Student: What are we starting from, and how does it sit?

The target is the plasmid maintenance system killer protein from Verrucomicrobiae: MIKSFSDTTTEKIFRNQPLTKKELRKFGSLNLQKTLARLDILNLSSEKDLLLTPSYHYHTLHNDRYSIDAESRKSKWRITFQWHDDELQDVALVKIEDTHSN

The starting design is a 64-residue minibinder: QHLHVPERKRREFEPVLESEMRDFREALAERGVHGREARRKQAAFRAFLIRGFLQNVRRRAAAQ

Backbone model:
């Protein structure tokens, strides 16, 4: 279950709310329908479910952050999050971001 | 059951489902999973995706 979002734009995408022109330009060619579908699956997923889903490339980042692909392995876009607690059932501070732009 | 998925959402859902299944099949092949095991994993994943998409439709309808 998704408990919270790190930013308003990610929350708007999950709630299927309209994005501004600036928000759309930020993501460029990101497939928003596929990203929304992955957010919907993340909302249903425990860590065990993500470990059974090799196409998402679930892995650790840093500071207790985790990542799955937002649309495809070849895309730069990721859905990042932390686990809400050590039960690994709920995710928090969910964000769609480019983790490679550092 | 009686849950009706609007035609717009059906059109959006079907292409996304097939895209997800394509990615999943590719990932299994990369990991050397083939044959009956691959078919079983694909069927389970397709069911999981469909549950997620249907839950999303119900959640959004309830929020209105």
């Amino acid at each position: 279950m998704i408990k919270s979002f790190s930013d308003t734009t990610t929350e708007k995408i999950f709630r299927n709310q309209p994005l501004t022109k600036k928000e759309l330009r930020k993501f460029g060619s990101l497939n928003l329908q596929k990203t929304l579908a992955r957010l919907d699956i993340l909302n249903l997923s425990s860590e065990k479910d993500l470990l059974l889903t090799p196409s998402y490339h679930y892995h650790t980042l840093h500071n207790d952050r985790y990542s799955i692909d937002a649309e495809s392995r070849k895309s730069k876009w990721r859905i990042t999050f932390q686990w809400h607690d050590d039960e690994l059932q709920d995710v928090a501070l969910v964000k769609i971001e480019d983790t490679h732009s550092n | 059951q009686h849950l009706h998925v609007p035609e717009r959402k059906r059109r959006e859902f079907e292409p996304v489902l097939e895209s997800e299944m394509r990615d999943f099949r590719e990932a299994l092949a990369e990991r050397g999973v083939h044959g009956r095991e691959a078919r079983r994993k694909q069927a389970a994943f397709r069911a999981f995706l469909i549950r997620g998409f249907l839950q999303n439709v119900r959640r959004r309808a309830a929020a209105q």

Tutor: The structures and binding effects here are all predicted, not measured. Two binder helices meet the target. On the first, E20 and D23 form salt bridges with target K34 and R38, while F24 and A27 rest against target P54. On the second, F48 and L49 cover target I41, and R59 and R60 pair with target D40. This design is our parent until a variant betters it.

Student: What comes of editing the binder with A to Y at position 27 and R to F at position 59?

Tutor: Predicted affinity is much lower. Y27 keeps target P54 but loses S55, and uncharged F59 gives up both target F14 and the salt bridge to D40. Either edit could be responsible.

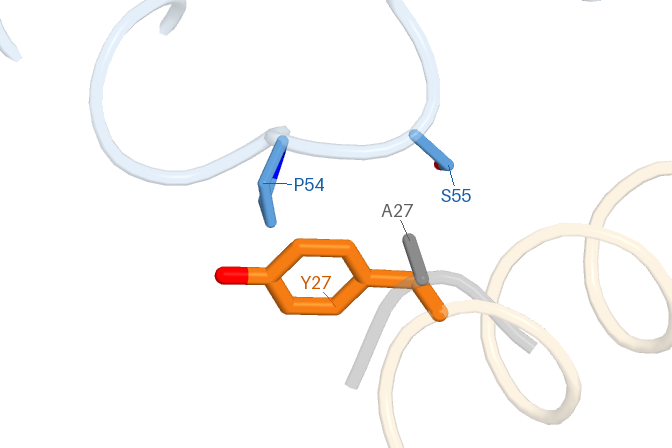
A to Y at position 27 beside target P54 and S55, with the old side chain gray, the new orange and target residues blue. These views use one predicted model apiece and draw its polar contacts as dashes; some don't hold up in repeat predictions, and the text doesn't count them.

Student: And E to W at position 20, with F to I at position 24?

Tutor: This is a far poorer predicted binder, with no reliable placement. Tryptophan cannot reproduce the salt bridges to target K34 and R38, and isoleucine may fit target P54 less well.

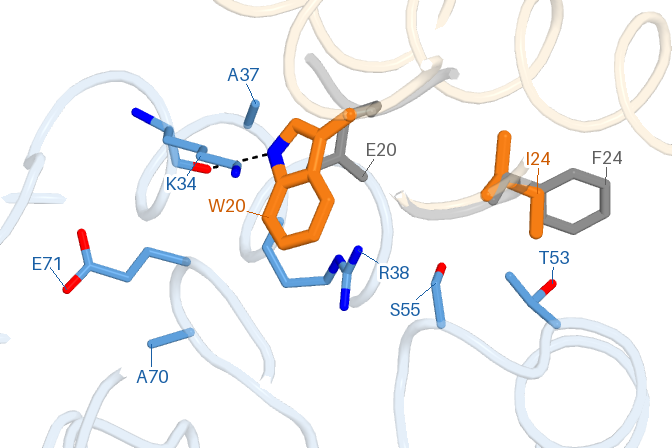
E to W at position 20 and F to I at position 24, near target K34, R38 and T53.

Student: What about D to N at position 23 and E to W at position 30?

Tutor: The modelled interface deteriorates. Both acids lose their salt bridges, D23 to target K34 and R38, and E30 to target R73. Asparagine preserves aspartate's size yet only grazes the target, suggesting that charge matters.

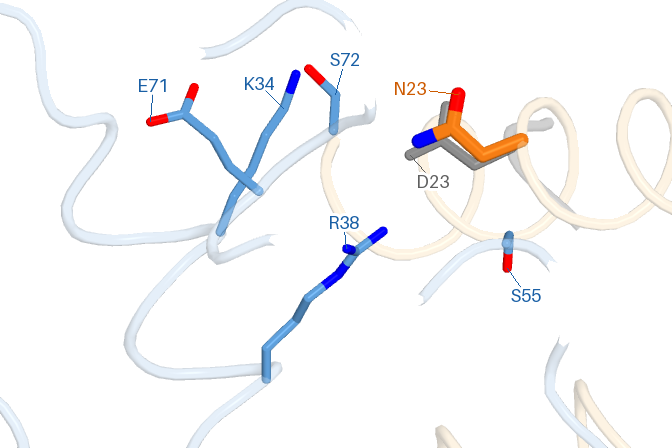
D to N at position 23, near target K34 and R38.

Student: How do F to K at position 24 and G to W at position 52 fare?

Tutor: Predicted affinity is far lower, and the binding arrangement is uncertain. Lysine brings charge to a nonpolar contact with target P54, while tryptophan may crowd target D40, I41 and L44, which glycine only skims.

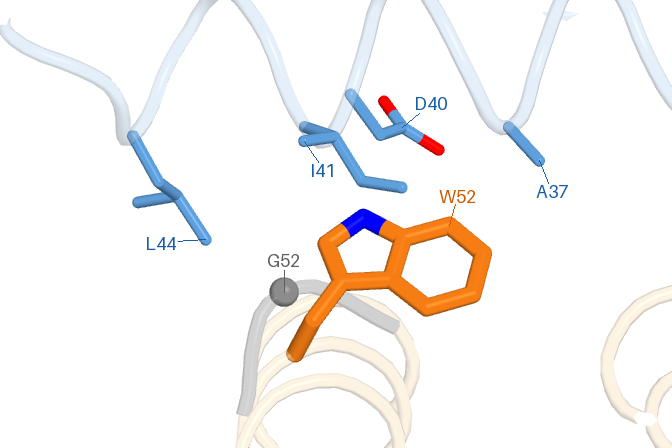
G to W at position 52, near target D40, I41 and L44.

Student: Suppose we take E to H at position 20 and D to P at position 23?

Tutor: The variant is a much poorer predicted binder and cannot be placed confidently. Both acids facing target K34 and R38 are gone, and proline may also distort the helix here.

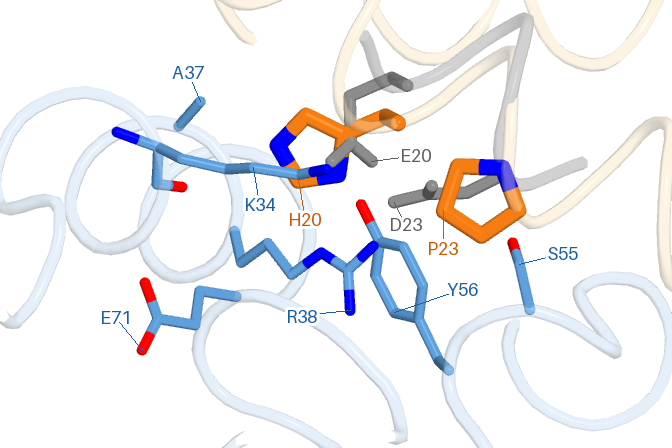
E to H at position 20 and D to P at position 23, overlaid on the parent's pose near target K34 and R38.

Student: What happens with K to L at position 9 and E to P at position 12?

Tutor: The modelled interface improves, making this the parent. The contacts don't explain why: L9 loses lysine's faint touch on target N16, and P12 merely brushes target Q33, as glutamate does.

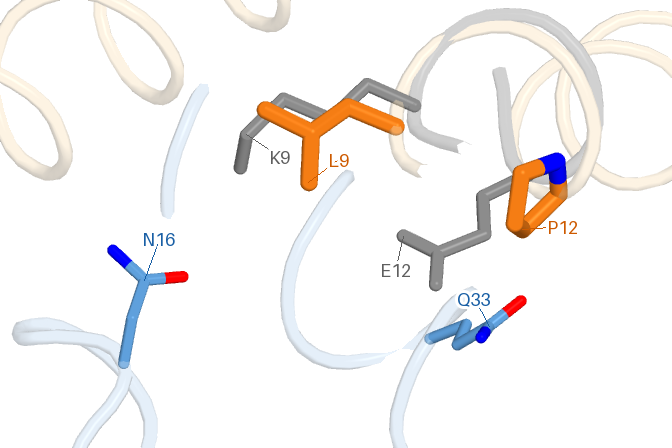
K to L at position 9 and E to P at position 12, with target N16 and Q33.

Student: And R to L at position 59, with R to M at position 60?

Tutor: Predicted affinity is sharply lower. In the parent, R59 holds target F14 and D40, and R60 hydrogen bonds to target N16. Neither nonpolar replacement keeps a lasting contact, and the binder shifts.

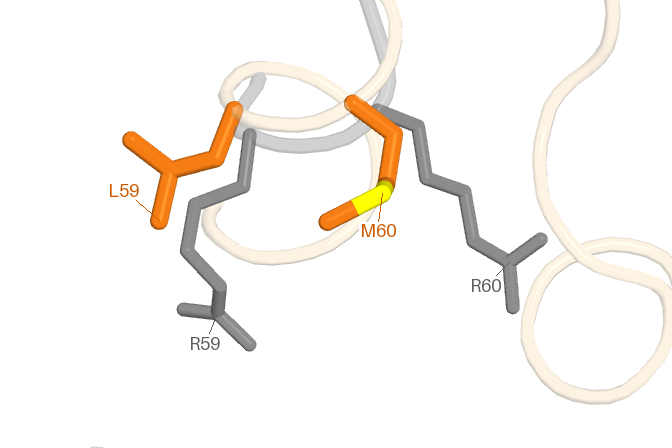
R to L at position 59 and R to M at position 60, with the parent overlaid on the new pose.

Student: What of E to Q at position 20 and F to Y at position 24?

Tutor: Predicted affinity is about the same, so the parent stays. Q20 loses the salt bridges but still hydrogen bonds to target Y56, and Y24 keeps a ring against target P54. In this pairing, charge at position 20 seems dispensable.

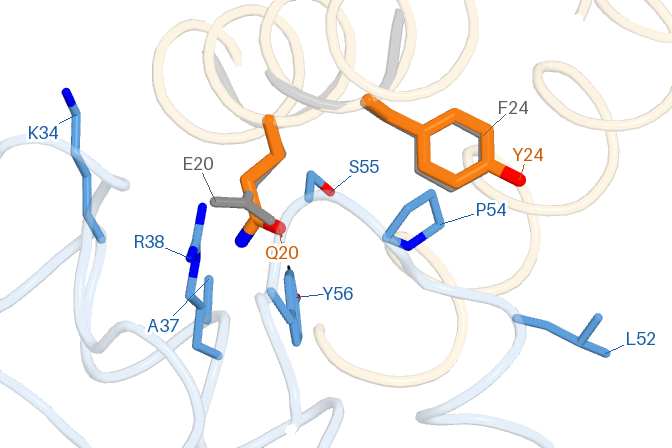
E to Q at position 20 and F to Y at position 24, near target R38, P54 and Y56.

Student: How about P to I at position 12 and R to E at position 60?

Tutor: This is a better predicted binder and becomes the parent. I12 packs against target Q33, which proline hardly reaches. E60 still lies against target N16, without the hydrogen bond. Added packing or a more regular helix may help, but neither edit is tested alone.

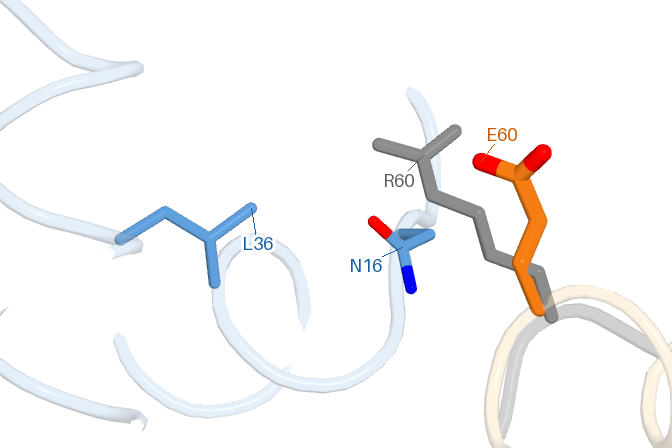
R to E at position 60, near target N16 and L36.

Student: What follows from F to Y at position 24 and L to I at position 28?

Tutor: The modelled interface deteriorates severely, leaving no dependable pose. In the parent, F24 rests on target P54 and L28 just grazes it. Since Y24 is tolerated in another pairing, suspicion falls on the beta-branched isoleucine or the combination.

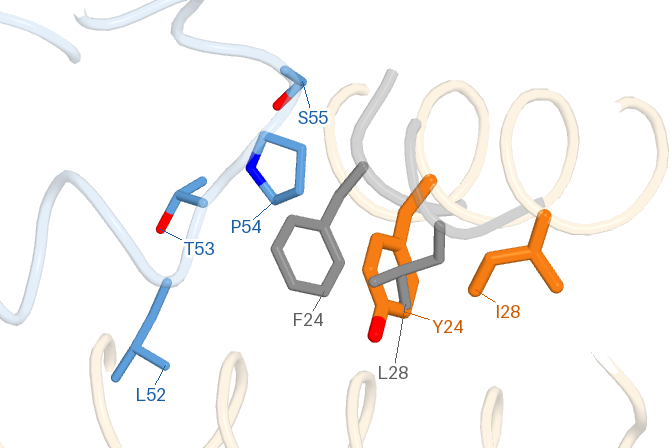
F to Y at position 24 and L to I at position 28, around target P54.

Student: And F to M at position 24, with R to I at position 59?

Tutor: Predicted affinity is much lower. M24 keeps target P54 and adds T53, whereas I59 lets go of target F14 and D40. Losing the arginine looks the likelier cause.

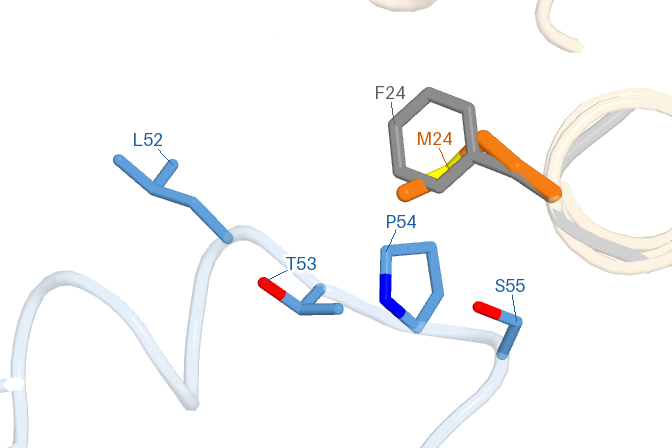
F to M at position 24, beside target T53 and P54.

Student: What do S to H at position 19 and N to Y at position 56 give?

Tutor: A far poorer predicted binder. H19 trades a hydrogen bond to target K34 for one to the target's E71 backbone, and Y56 keeps target N16 while adding L36. However, binder V16, E20 and D23 all lose contacts with target K34, which may outweigh those gains.

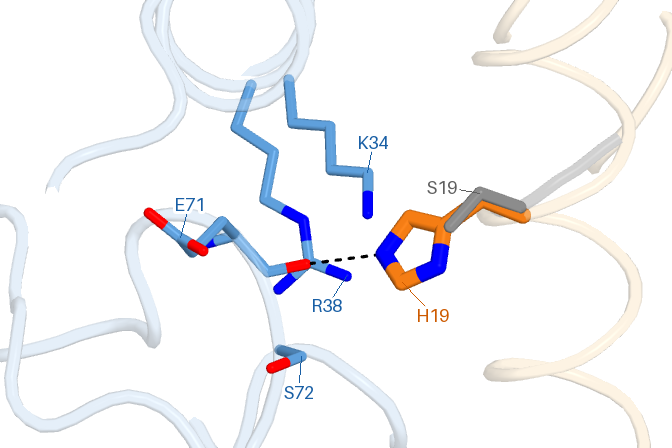
S to H at position 19, near target K34 and E71.

Student: Suppose the edits are E to T at position 20 and G to N at position 52?

Tutor: Predicted affinity is far lower, with no trustworthy placement. Threonine is probably too short to reach target R38 and Y56 as glutamate does, and asparagine adds bulk close to target D40 and L44.

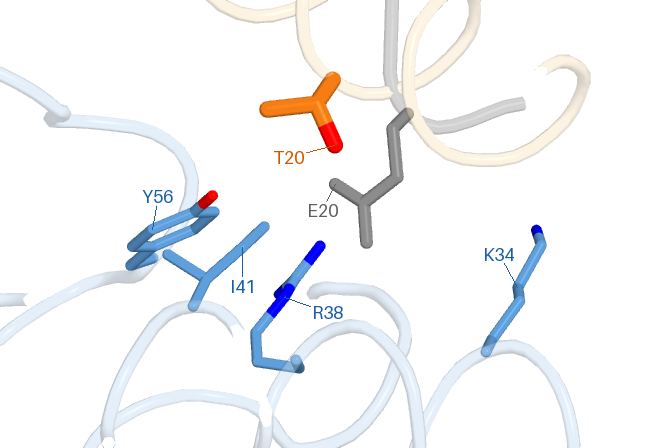
E to T at position 20, near target K34, R38 and Y56.

Student: What about F to K at position 24 and R to M at position 59?

Tutor: The modelled interface deteriorates greatly, and the pose is unresolved. Both helices presumably suffer, one losing its ring against target P54, the other its positive charge opposite target D40.

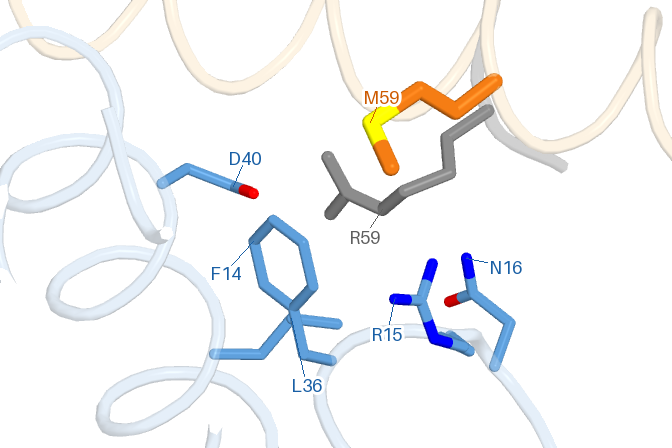
R to M at position 59, overlaid on the parent's pose near target F14 and D40.

Student: And Q to E at position 42, with F to L at position 48?

Tutor: Predicted affinity is essentially unchanged, and the parent is retained. Position 42 stays clear of the target either way. L48 loses target D49 but still covers I41 and L44, so a smaller hydrophobic side chain appears sufficient.

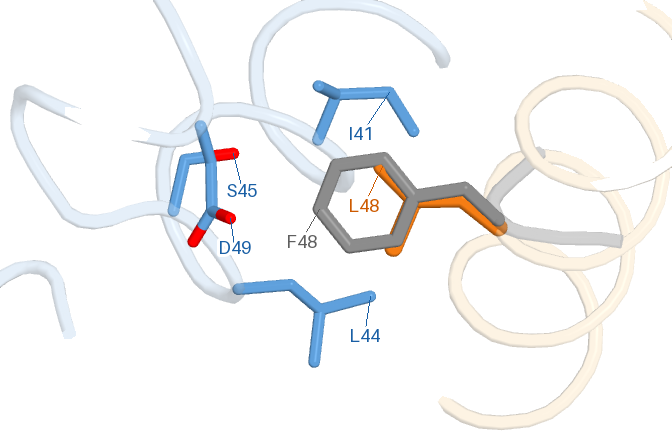
F to L at position 48, near target I41, L44 and D49.

Student: How do D to N at position 23 and L to I at position 49 compare with the parent?

Tutor: They make a much poorer predicted binder. I49 retains the contact with target I41, but N23 again forfeits the salt bridges to target K34 and R38. That points toward the missing charge, though isoleucine may contribute.

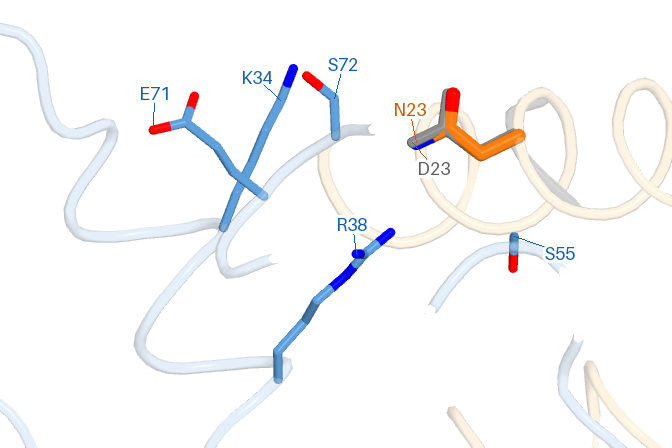
D to N at position 23, with target K34, R38 and S55.

Student: What happens with A to L at position 27 and R to F at position 51?

Tutor: The modelled interface deteriorates markedly. L27 keeps target P54 and S55, and F51 packs against target L44, which arginine scarcely meets. Elsewhere, contacts with target R38, Y56 and N16 are lost, so the new side chains may disturb how the helices sit.

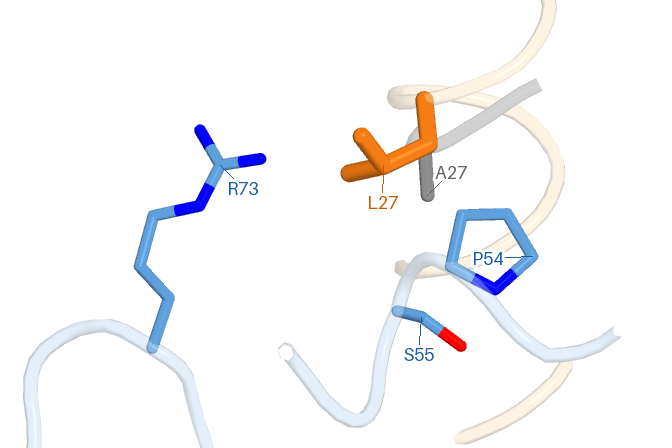
A to L at position 27, near target P54, S55 and R73.

Student: And F to V at position 45, with E to I at position 60?

Tutor: Predicted affinity is far lower, and no convincing pose emerges. Valine probably cannot span target T53 and Y56 as the phenyl ring does, while isoleucine puts a nonpolar group beside polar target N16.

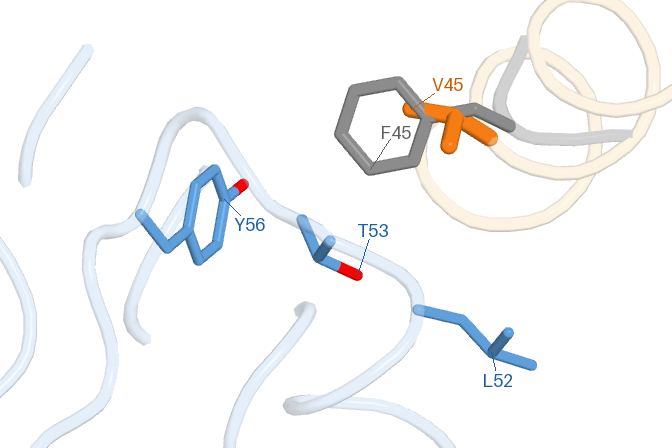
F to V at position 45, overlaid on the parent's pose near target T53 and Y56.

Student: What of I to V at position 12 and R to E at position 59?

Tutor: It is a much poorer predicted binder. The shorter V12 hardly reaches target Q33. E59 loses target F14 and D40 and only brushes N43, plausibly because the two acids, binder E59 and target D40, repel.

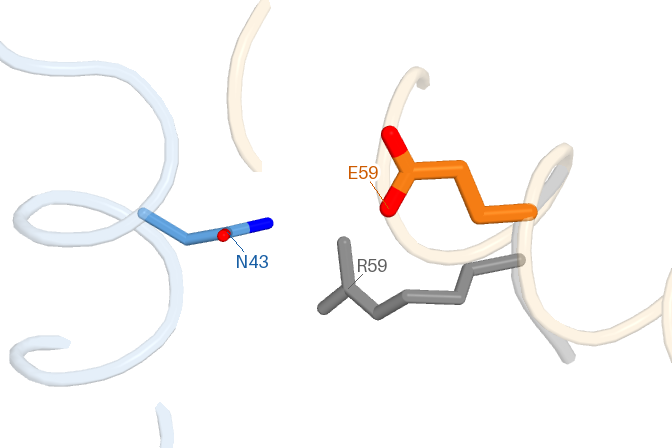
R to E at position 59 near target N43, with the parent overlaid on the new pose.

Student: Which design ranks highest overall?

Tutor: The current parent: QHLHVPERLRRIFEPVLESEMRDFREALAERGVHGREARRKQAAFRAFLIRGFLQNVRREAAAQ

Relative to the start, it carries K to L at position 9, E to I at position 12 and R to E at position 60. It is a far better predicted binder, with a confidently modelled interface.

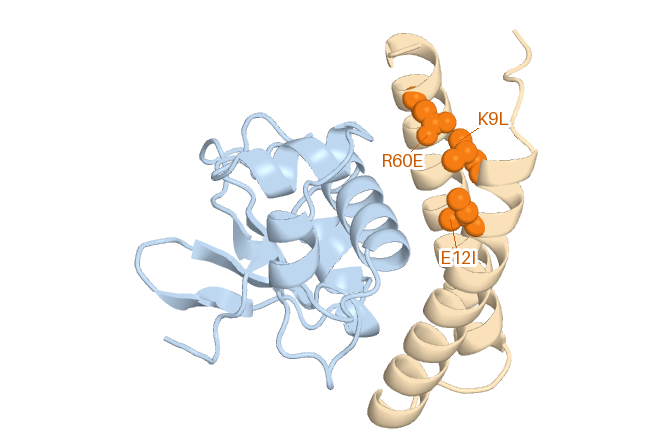
The final complex, with the target pale blue, the binder pale orange and side chains that differ from the start as orange spheres.

Student: So what does this target want from a binder?

Tutor: The edits come in pairs, so individual roles are inferred. The predictions favor two charged anchors: D23 facing target K34 and R38, and R59 engaging target D40 and F14. Position 20 suits a long polar side chain, E or Q.

They also favor nonpolar packing: an aromatic ring at 24 against target P54, F45 across target T53 and Y56, F or L at 48 over target I41 and L44, and I12 against target Q33, alongside L9 and E60.

They disfavor removing either anchor's charge, putting lysine at 24, shrinking F45, or enlarging the binder's small S19, A27 and G52.